# Mutating a nanobody against a bacterial CARDB domain-containing protein

Target, a bacterial CARDB domain-containing protein: MASGILGQSAPSASSNTTVYTVPSSILAVVNVMVINRSGSNPVNVRIALSGSSSPSTTEWIEYDVTVPPKGVVERTGMALQAGKRVVVYMSTGDTSVTVTGLEQSA

Starting nanobody, numbered sequentially along the chain: QVQLVESGGGLVQAGGSLRLSCAASRSVSNIILVGWYRQAPGKQRELVADIASDDSTKYADSVKGRFTIARDNAKNTAYLQMNSLKPEDTAVYYCNADIREGYTEDLWGQGTQVTVSS

The two are predicted to dock like this:
């Protein structure tokens, strides 16, 4: 079992990136933080909780939310069962994504 | 750095079978999920099947009963057996693995073309 940083990425623009996948026999409670490192450009951010790296329409919990330069978006306290993924999409390449949390046996 | 290498694609007539392989370049003890996605021209990449470290499996509805995913940990290889192939199965098939080496790493193969002729 792990706690602390569970996944971290600087995603490429315009593609889906899986930042964290819940292992077998684990229940995870996670927080997702996205920061926009750009000093001048906003970014459109999508976040999905999905069993797939190609999320269905219903799995997006943020969809093209605009994060201003130097801004942040967080989603916290999300319980995910084994096999679920945190998947992100960014309109620019100037973001950092961190997934923190706690994994426990399920 | 772990690399995924796909093989087994090709041209086959409708009703035929193919077996795709996805081999890791070295042993990986912390595999979370291994699976196959496919992408037809002009379409989004979609999950076909995956298998978790406890051998539980998930399949797209369009392939249930026809495709079987399996893995052989001793060979660091996952397999997709594709039976009763249809022209609609024509796509580039990508191997995907999520592994934990420190943090989660999300790995993709180069893709292998599967073409099913009518």
């Amino acid at each position: 079992m792990a706690s602390g940083i569970l996944g971290q990425s600087a995603p490429s623009a315009s593609s889906n990136t899986t930042v964290y996948t819940v292992p077998s026999s684990i229940l995870a409670v996670v927080n997702v933080m996205v920061i926009n490192r750009s000093g001048s450009n906003p970014v459109n951010v999508r976040i999905a909780l999905s069993g797939s790296s190609s999320p269905s329409t219903t799995e997006w919990i943020e969809y093209d939310v605009t994060v201003p330069p130097k801004g942040v978006v967080e989603r916290t306290g999300m319980a995910l069962q084994a096999g679920k993924r945190v998947v992100v999409y960014m309109s620019t390449g100037d973001t950092s994504v961190t997934v923190t949390g706690l994994e426990q046996s399920a | 750095q772990v690399q995924l290498v796909e093989s087994g694609g090709g041209l086959v007539q409708a009703g035929g079978s193919l077996r795709l392989s996805c081999a890791a370049s070295r042993s990986v003890s912390n595999i979370i999920l291994v699976g196959w996605y496919r992408q037809a021209p002009g379409k989004q990449r979609e999950l076909v099947a995956d298998i978790a470290s406890d051998d539980s499996t998930k399949y797209a509805d369009s392939v249930k009963g026809r495709f079987t995913i399996a893995r052989d940990n001793a060979k660091n290889t996952a397999y997709l057996q594709m039976n009763s192939l249809k022209p609609e199965d024509t796509a580039v098939y990508y191997c995907n693995a999520d592994i934990r080496e420190g943090y989660t790493e999300d790995l993709w193969g180069q893709g292998t073309q599967v073409t099913v002729s009518s």

All structures and outcomes here are computed predictions, untested by experiment.

## 1. Does the p.Lys58His, p.Asp106Tyr mutant enhance binding?

No, it reduces predicted binding, so the starting design remains the template for further mutations. There, CDR2 Lys58 hydrogen-bonds to the target's Gly51 backbone and CDR3 Asp106 rests against its Thr18. The mutant has no reliable pose, and either mutation could be responsible.

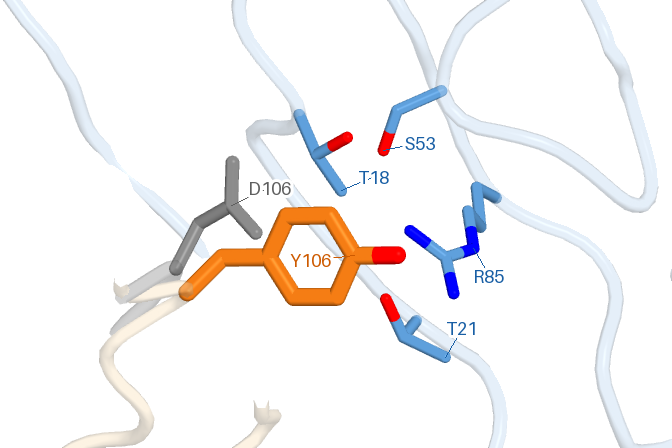
The p.Asp106Tyr mutation, overlaid on the template's pose, with the old side chain gray, the new one orange and target Thr18, Thr21, Ser53 and Arg85 blue. Here and below, any dashes link polar atoms that lie close in one sampled model; some don't hold up in repeat predictions, and the text doesn't count them.

## 2. Could p.Ala52Leu weaken the interaction?

Unlikely; it is predicted to strengthen it greatly, and this mutant becomes the template. In CDR2, Ala52 only grazes target Ser24, whereas leucine packs against target Ala82, probably filling a nonpolar space that alanine cannot reach. The binder's Asp106 also gains a salt bridge to target Arg85.

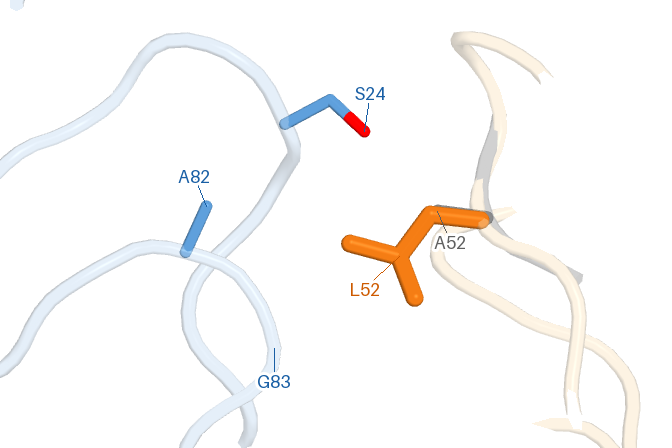
The p.Ala52Leu mutation with target Ser24, Ala82 and Gly83.

## 3. Would you expect p.Asn96Tyr with p.Tyr103Pro to loosen the binder's hold?

Yes, the predicted hold loosens sharply, and both are dropped. In the template's CDR3, Asn96 hydrogen-bonds to target Arg85 and Tyr103 lies against target Ile5 and Leu6. No dependable pose emerges for the mutant. Tyrosine might crowd the arginine, or proline might distort the loop.

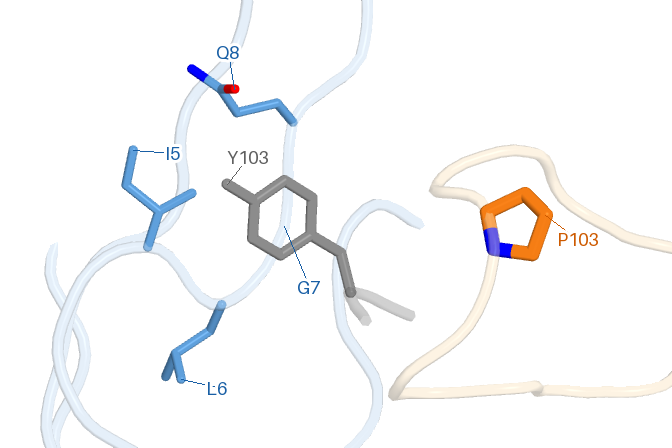
The p.Tyr103Pro mutation, overlaid on the template's pose, with target Ile5, Leu6, Gly7 and Gln8.

## 4. Does p.Asp54Gln enhance binding?

No, predicted binding falls steeply, and the template stays. CDR2 Asp54 sits against Ser24 in a target loop and hydrogen-bonds to it through the backbone. Glutamine keeps that backbone yet yields no trustworthy pose, suggesting that aspartate's shortness or charge matters.

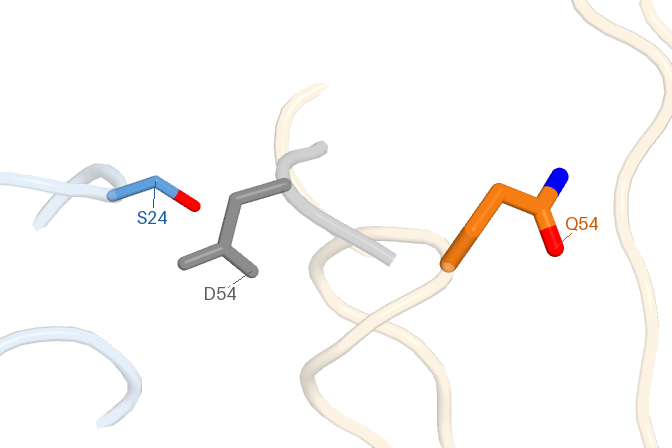
The p.Asp54Gln mutation, overlaid on the template's pose, with target Ser24.

## 5. Could p.Arg100Asp weaken the interaction?

Yes, it likely weakens it greatly, and it is discarded. CDR3 Arg100 forms a salt bridge with target Glu103. The mutant cannot be placed with confidence, plausibly because reversing the charge turns attraction into repulsion.

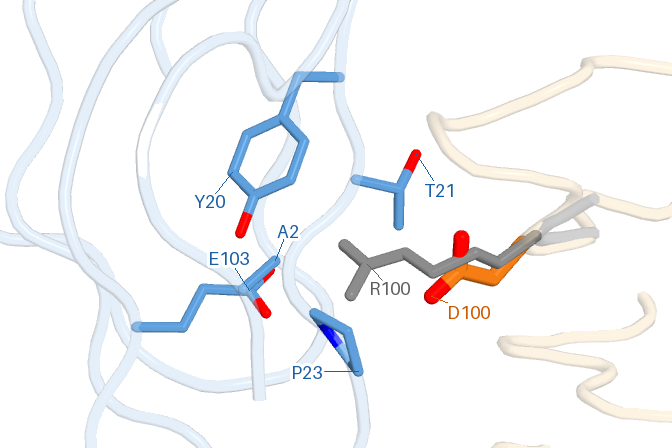
The p.Arg100Asp mutation with target residues including Tyr20, Thr21 and Glu103.

## 6. Would you expect p.Ile32Tyr with p.Asn96Leu to loosen the hold?

Yes, the modelled hold is far looser, so neither is kept. CDR1 Ile32 packs against target Thr21 and Pro23, while Asn96 hydrogen-bonds to target Arg85. The mutant's pose is uncertain. Tyrosine adds bulk and leucine's side chain cannot hydrogen-bond, but their effects cannot be separated here.

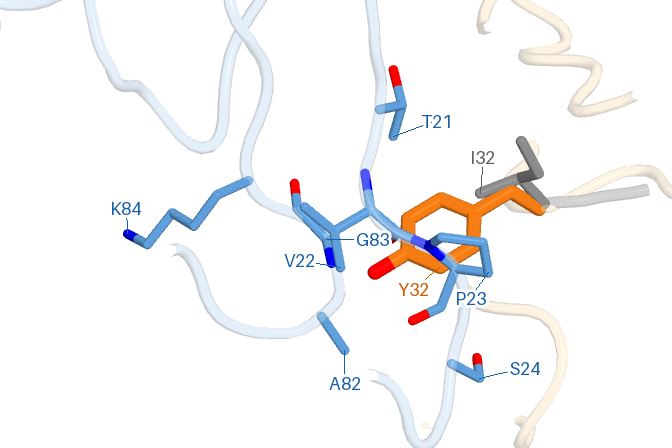
The p.Ile32Tyr mutation, overlaid on the template's pose, with target residues including Thr21, Val22 and Pro23.

## 7. Does the p.Ile31Val, p.Thr104Gln mutant enhance binding?

Yes, it enhances predicted binding, and both mutations enter the template. CDR3 Thr104 packs only against target Tyr20. The longer glutamine also reaches target Thr21, hydrogen-bonding to its backbone and side chain. CDR1 position 31 makes no consistent contact before or after. The new bonds are a plausible explanation, although neither mutation is tested alone.

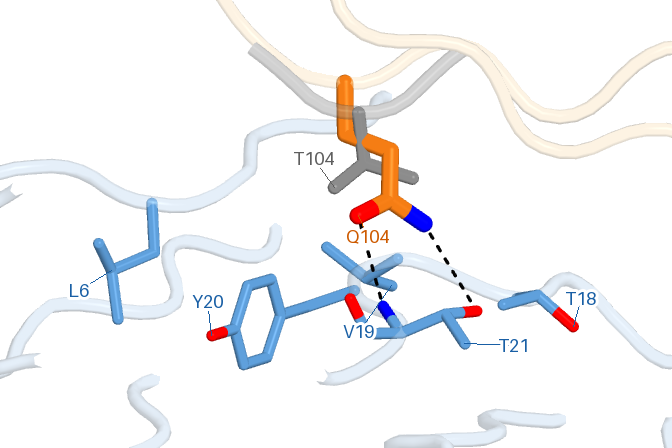
The p.Thr104Gln mutation with target residues including Tyr20 and Thr21.

## 8. Could p.Gln104Arg weaken the interaction?

Yes, a large weakening is predicted, and Gln104 stays. Its neutral amide can both donate and accept hydrogen bonds at target Thr21. Arginine is longer, charged and only a donor, which may be why no reliable pose is found.

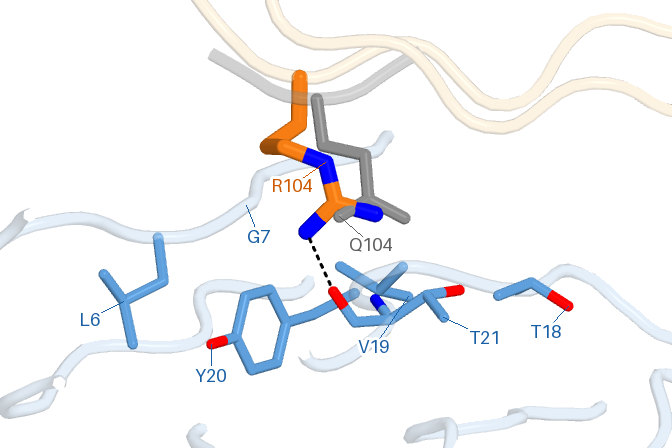
The p.Gln104Arg mutation with target residues including Thr18, Tyr20 and Thr21.

## 9. Would you expect p.Ser53Thr to loosen the hold?

Yes, it loosens in the prediction, and serine is retained. The binder's CDR2 Ser53 hydrogen-bonds to target Ser24 through both backbone and side chain. Threonine keeps only the backbone bond, perhaps because its methyl group turns the hydroxyl away. The salt bridge from binder Asp106 to target Arg85 also disappears.

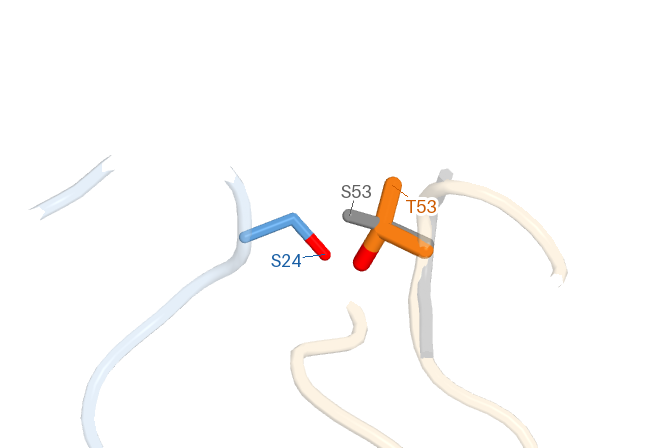
The p.Ser53Thr mutation with target Ser24.

## 10. Does the p.Asp98Thr, p.Gln104Thr mutant enhance binding?

No, it greatly reduces predicted binding and is set aside. CDR3 Asp98 hydrogen-bonds to target Thr21 and forms a salt bridge with target Arg85, whereas Thr98 merely packs against Thr21. Thr104 touches only target Tyr20, so neither position now hydrogen-bonds to Thr21.

Target Arg85 also loses its bonds to binder Asn96 and Asp106, pairing with Asp50 instead and lying near the like-charged Lys58. Either mutation could drive this rearrangement.

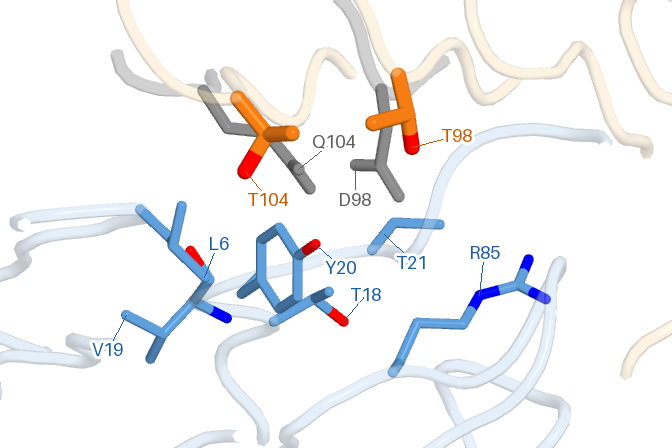
The p.Asp98Thr and p.Gln104Thr mutations with target residues including Tyr20, Thr21 and Arg85.

## 11. Could p.Ile32Ala with p.Gln104Met weaken the interaction?

Yes, it likely weakens it severely, and the template is unchanged. Alanine offers less surface than Ile32 to target Thr21 and Pro23, and methionine lacks the amide with which Gln104 bonds to Thr21. Either loss might explain the absence of a credible pose.

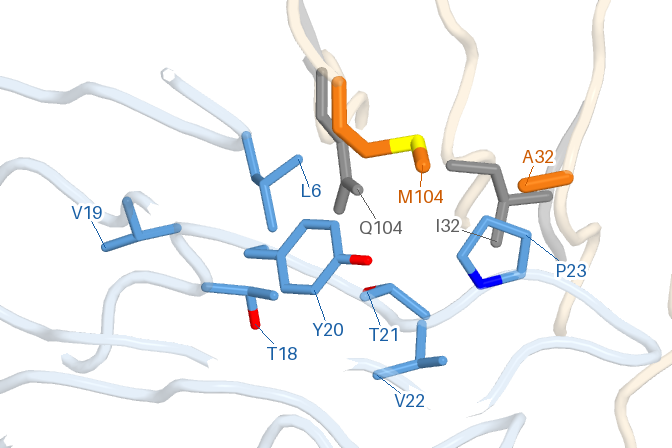
The p.Ile32Ala and p.Gln104Met mutations with target residues including Tyr20, Thr21 and Pro23.

## 12. Would you expect p.Gln104Lys to loosen the hold?

Yes, the computed hold is much looser, so it is not adopted. Like arginine, lysine leaves the pose unresolved. A long, positive side chain seems a poor substitute for glutamine's amide beside target Tyr20 and Thr21.

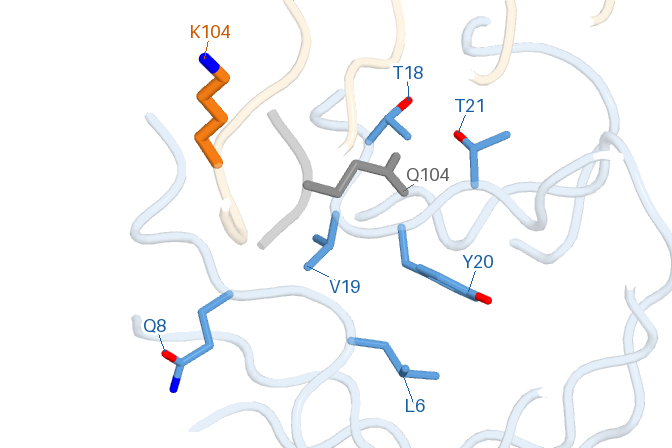
The p.Gln104Lys mutation, overlaid on the template's pose, with target residues including Tyr20 and Thr21.

## 13. Does p.Ile32Thr enhance binding?

No, predicted binding drops sharply, and Ile32 stays. Threonine is branched like isoleucine but smaller and polar, and it gives no dependable pose. The patch formed by target Thr21 and Pro23 probably needs isoleucine's fuller nonpolar surface.

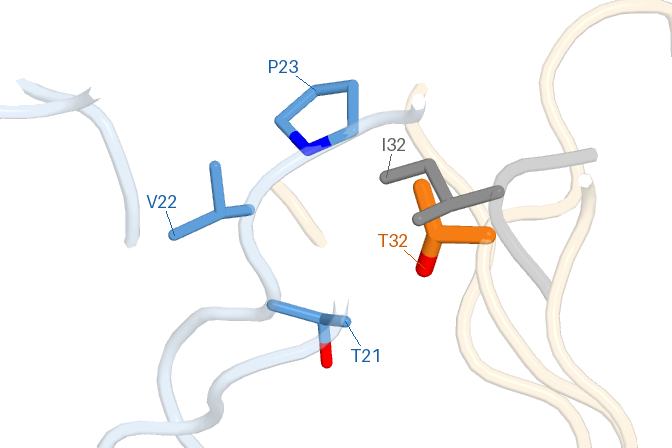
The p.Ile32Thr mutation with target Thr21, Val22 and Pro23.

## 14. Could p.Leu52Gln weaken the interaction?

Yes, it is predicted to weaken it greatly, and leucine is kept. Leu52 packs against target Ala82 and Gly83, while glutamine hydrogen-bonds to target Ser24 instead. Binder Ser53 loses its backbone bond to Ser24, and target Arg85 trades binder Asn96 and Asp106 for Asp50. New contacts from binder Tyr103 to target Gly7, and from Gln104 to the target's Leu6 backbone, evidently do not compensate.

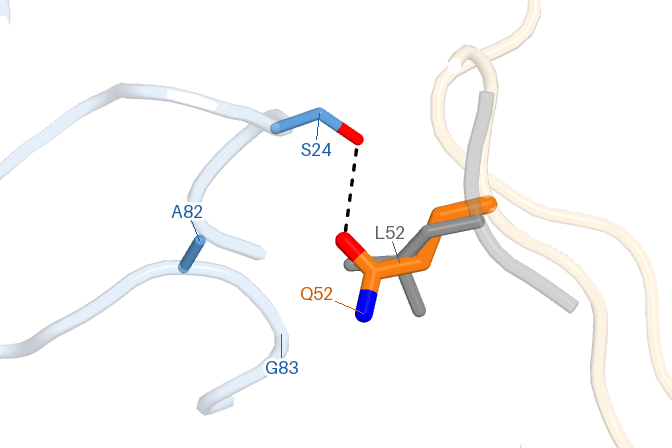
The p.Leu52Gln mutation with target Ser24, Ala82 and Gly83.

## 15. Would you expect p.Asp98Tyr to loosen the hold?

Yes, the predicted hold loosens drastically, and the mutation is dropped. Asp98 contacts both Thr21 and Arg85 on the target's strands. Tyrosine gives no reliable pose, perhaps because its ring is too large for the space between them.

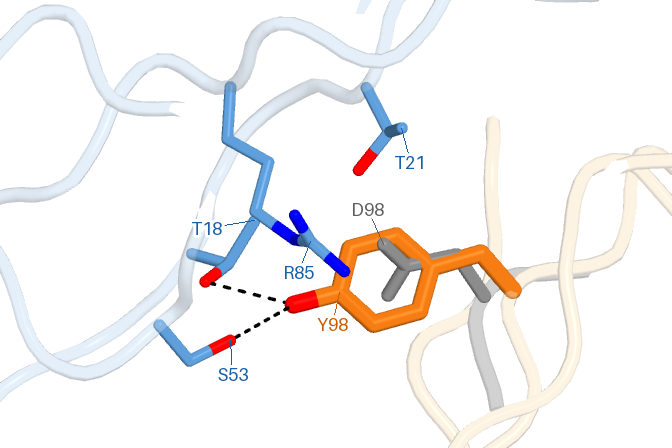
The p.Asp98Tyr mutation with target Thr18, Thr21, Ser53 and Arg85.

## 16. Does p.Asp98Ser enhance binding?

Yes, it enhances predicted binding, and this mutant becomes the template. Serine keeps aspartate's hydrogen bond and packing with target Thr21 but gives up the salt bridge to target Arg85. Binder Gln104 also loses its bond to the Thr21 side chain. These contacts do not explain the gain, though they suggest that position 98 needs no charge.

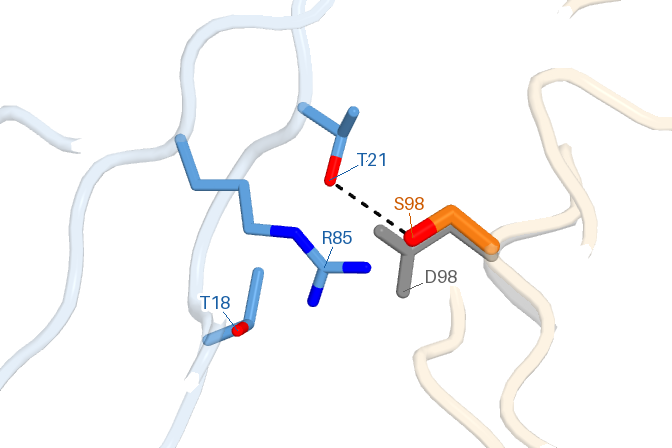
The p.Asp98Ser mutation with target Thr18, Thr21 and Arg85.

## 17. Could p.Ile32Phe weaken the interaction?

Yes, it likely weakens it greatly, and the template stands. Phenylalanine is nonpolar like Ile32, yet its pose is uncertain. Together with the threonine result, this suggests that packing against target Thr21 and Pro23 depends on shape as well as hydrophobicity.

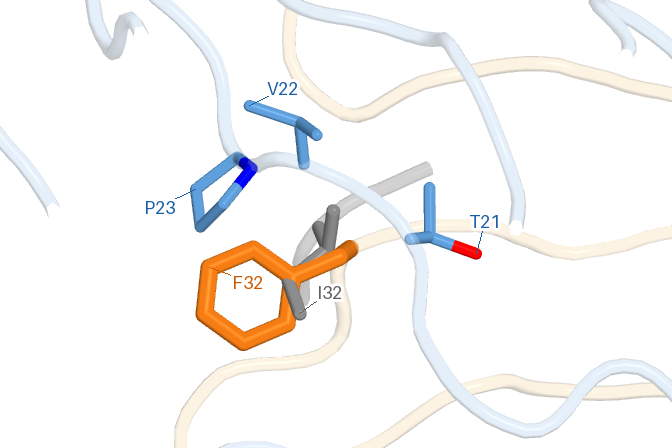
The p.Ile32Phe mutation with target Thr21, Val22 and Pro23.

## 18. Would you expect p.Leu52Glu to loosen the hold?

Yes, the modelled hold is far looser, and Leu52 remains. Like glutamine, glutamate gives up packing against target Ala82 and Gly83 for a hydrogen bond to target Ser24. Binder Gln104 gains a backbone bond to target Leu6, while Ser98 stops packing against target Thr21. Nonpolar contact appears more valuable here than another hydrogen bond.

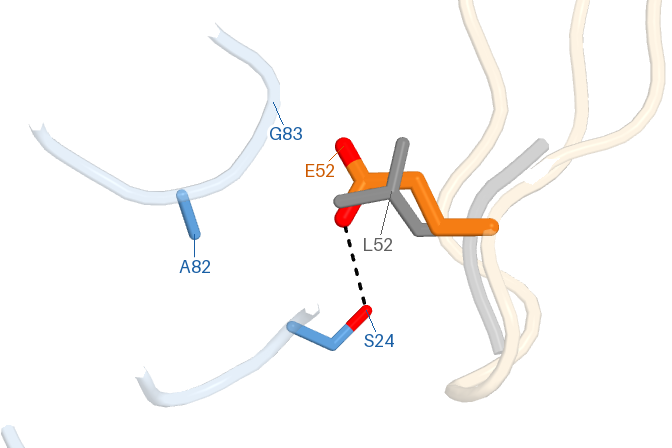
The p.Leu52Glu mutation with target Ser24, Ala82 and Gly83.

## What does this target want from a binder?

The best design carries p.Ile31Val, p.Ala52Leu, p.Asp98Ser and p.Thr104Gln. It has a confidently modelled interface and is predicted to bind far better than the starting nanobody.

Final sequence: QVQLVESGGGLVQAGGSLRLSCAASRSVSNVILVGWYRQAPGKQRELVADILSDDSTKYADSVKGRFTIARDNAKNTAYLQMNSLKPEDTAVYYCNASIREGYQEDLWGQGTQVTVSS

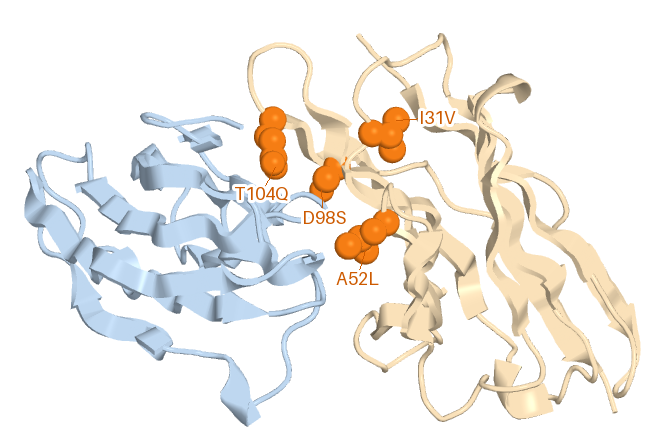
The final complex, with the target pale blue, the binder pale orange and the side chains that differ from the start as orange spheres.

The predictions favor well-fitted aliphatic side chains at two binder positions: Ile32 against target Thr21 and Pro23, and Leu52 against target Ala82 and Gly83. They favor neutral hydrogen-bonding residues, Ser98 and Gln104, at target Thr21, and the short, polar Ser53 and Asp54 at target Ser24. Binder Arg100 supplies the opposite charge to target Glu103.

Other contacts are retained but never mutated in isolation. Binder Asn96 and Asp106 engage target Arg85, Lys58 bonds to target Gly51, and Leu33 packs against target Thr21. Framework Tyr37, Arg45, Leu47 and Trp108 meet the target's loop from Ser52 to Ser54.

The predictions argue against aromatic rings at binder positions 32 and 98, polar replacements at 32 and 52, positive charge at 104 and negative charge at 100. Even modest enlargement at 53 or 54 is disfavored.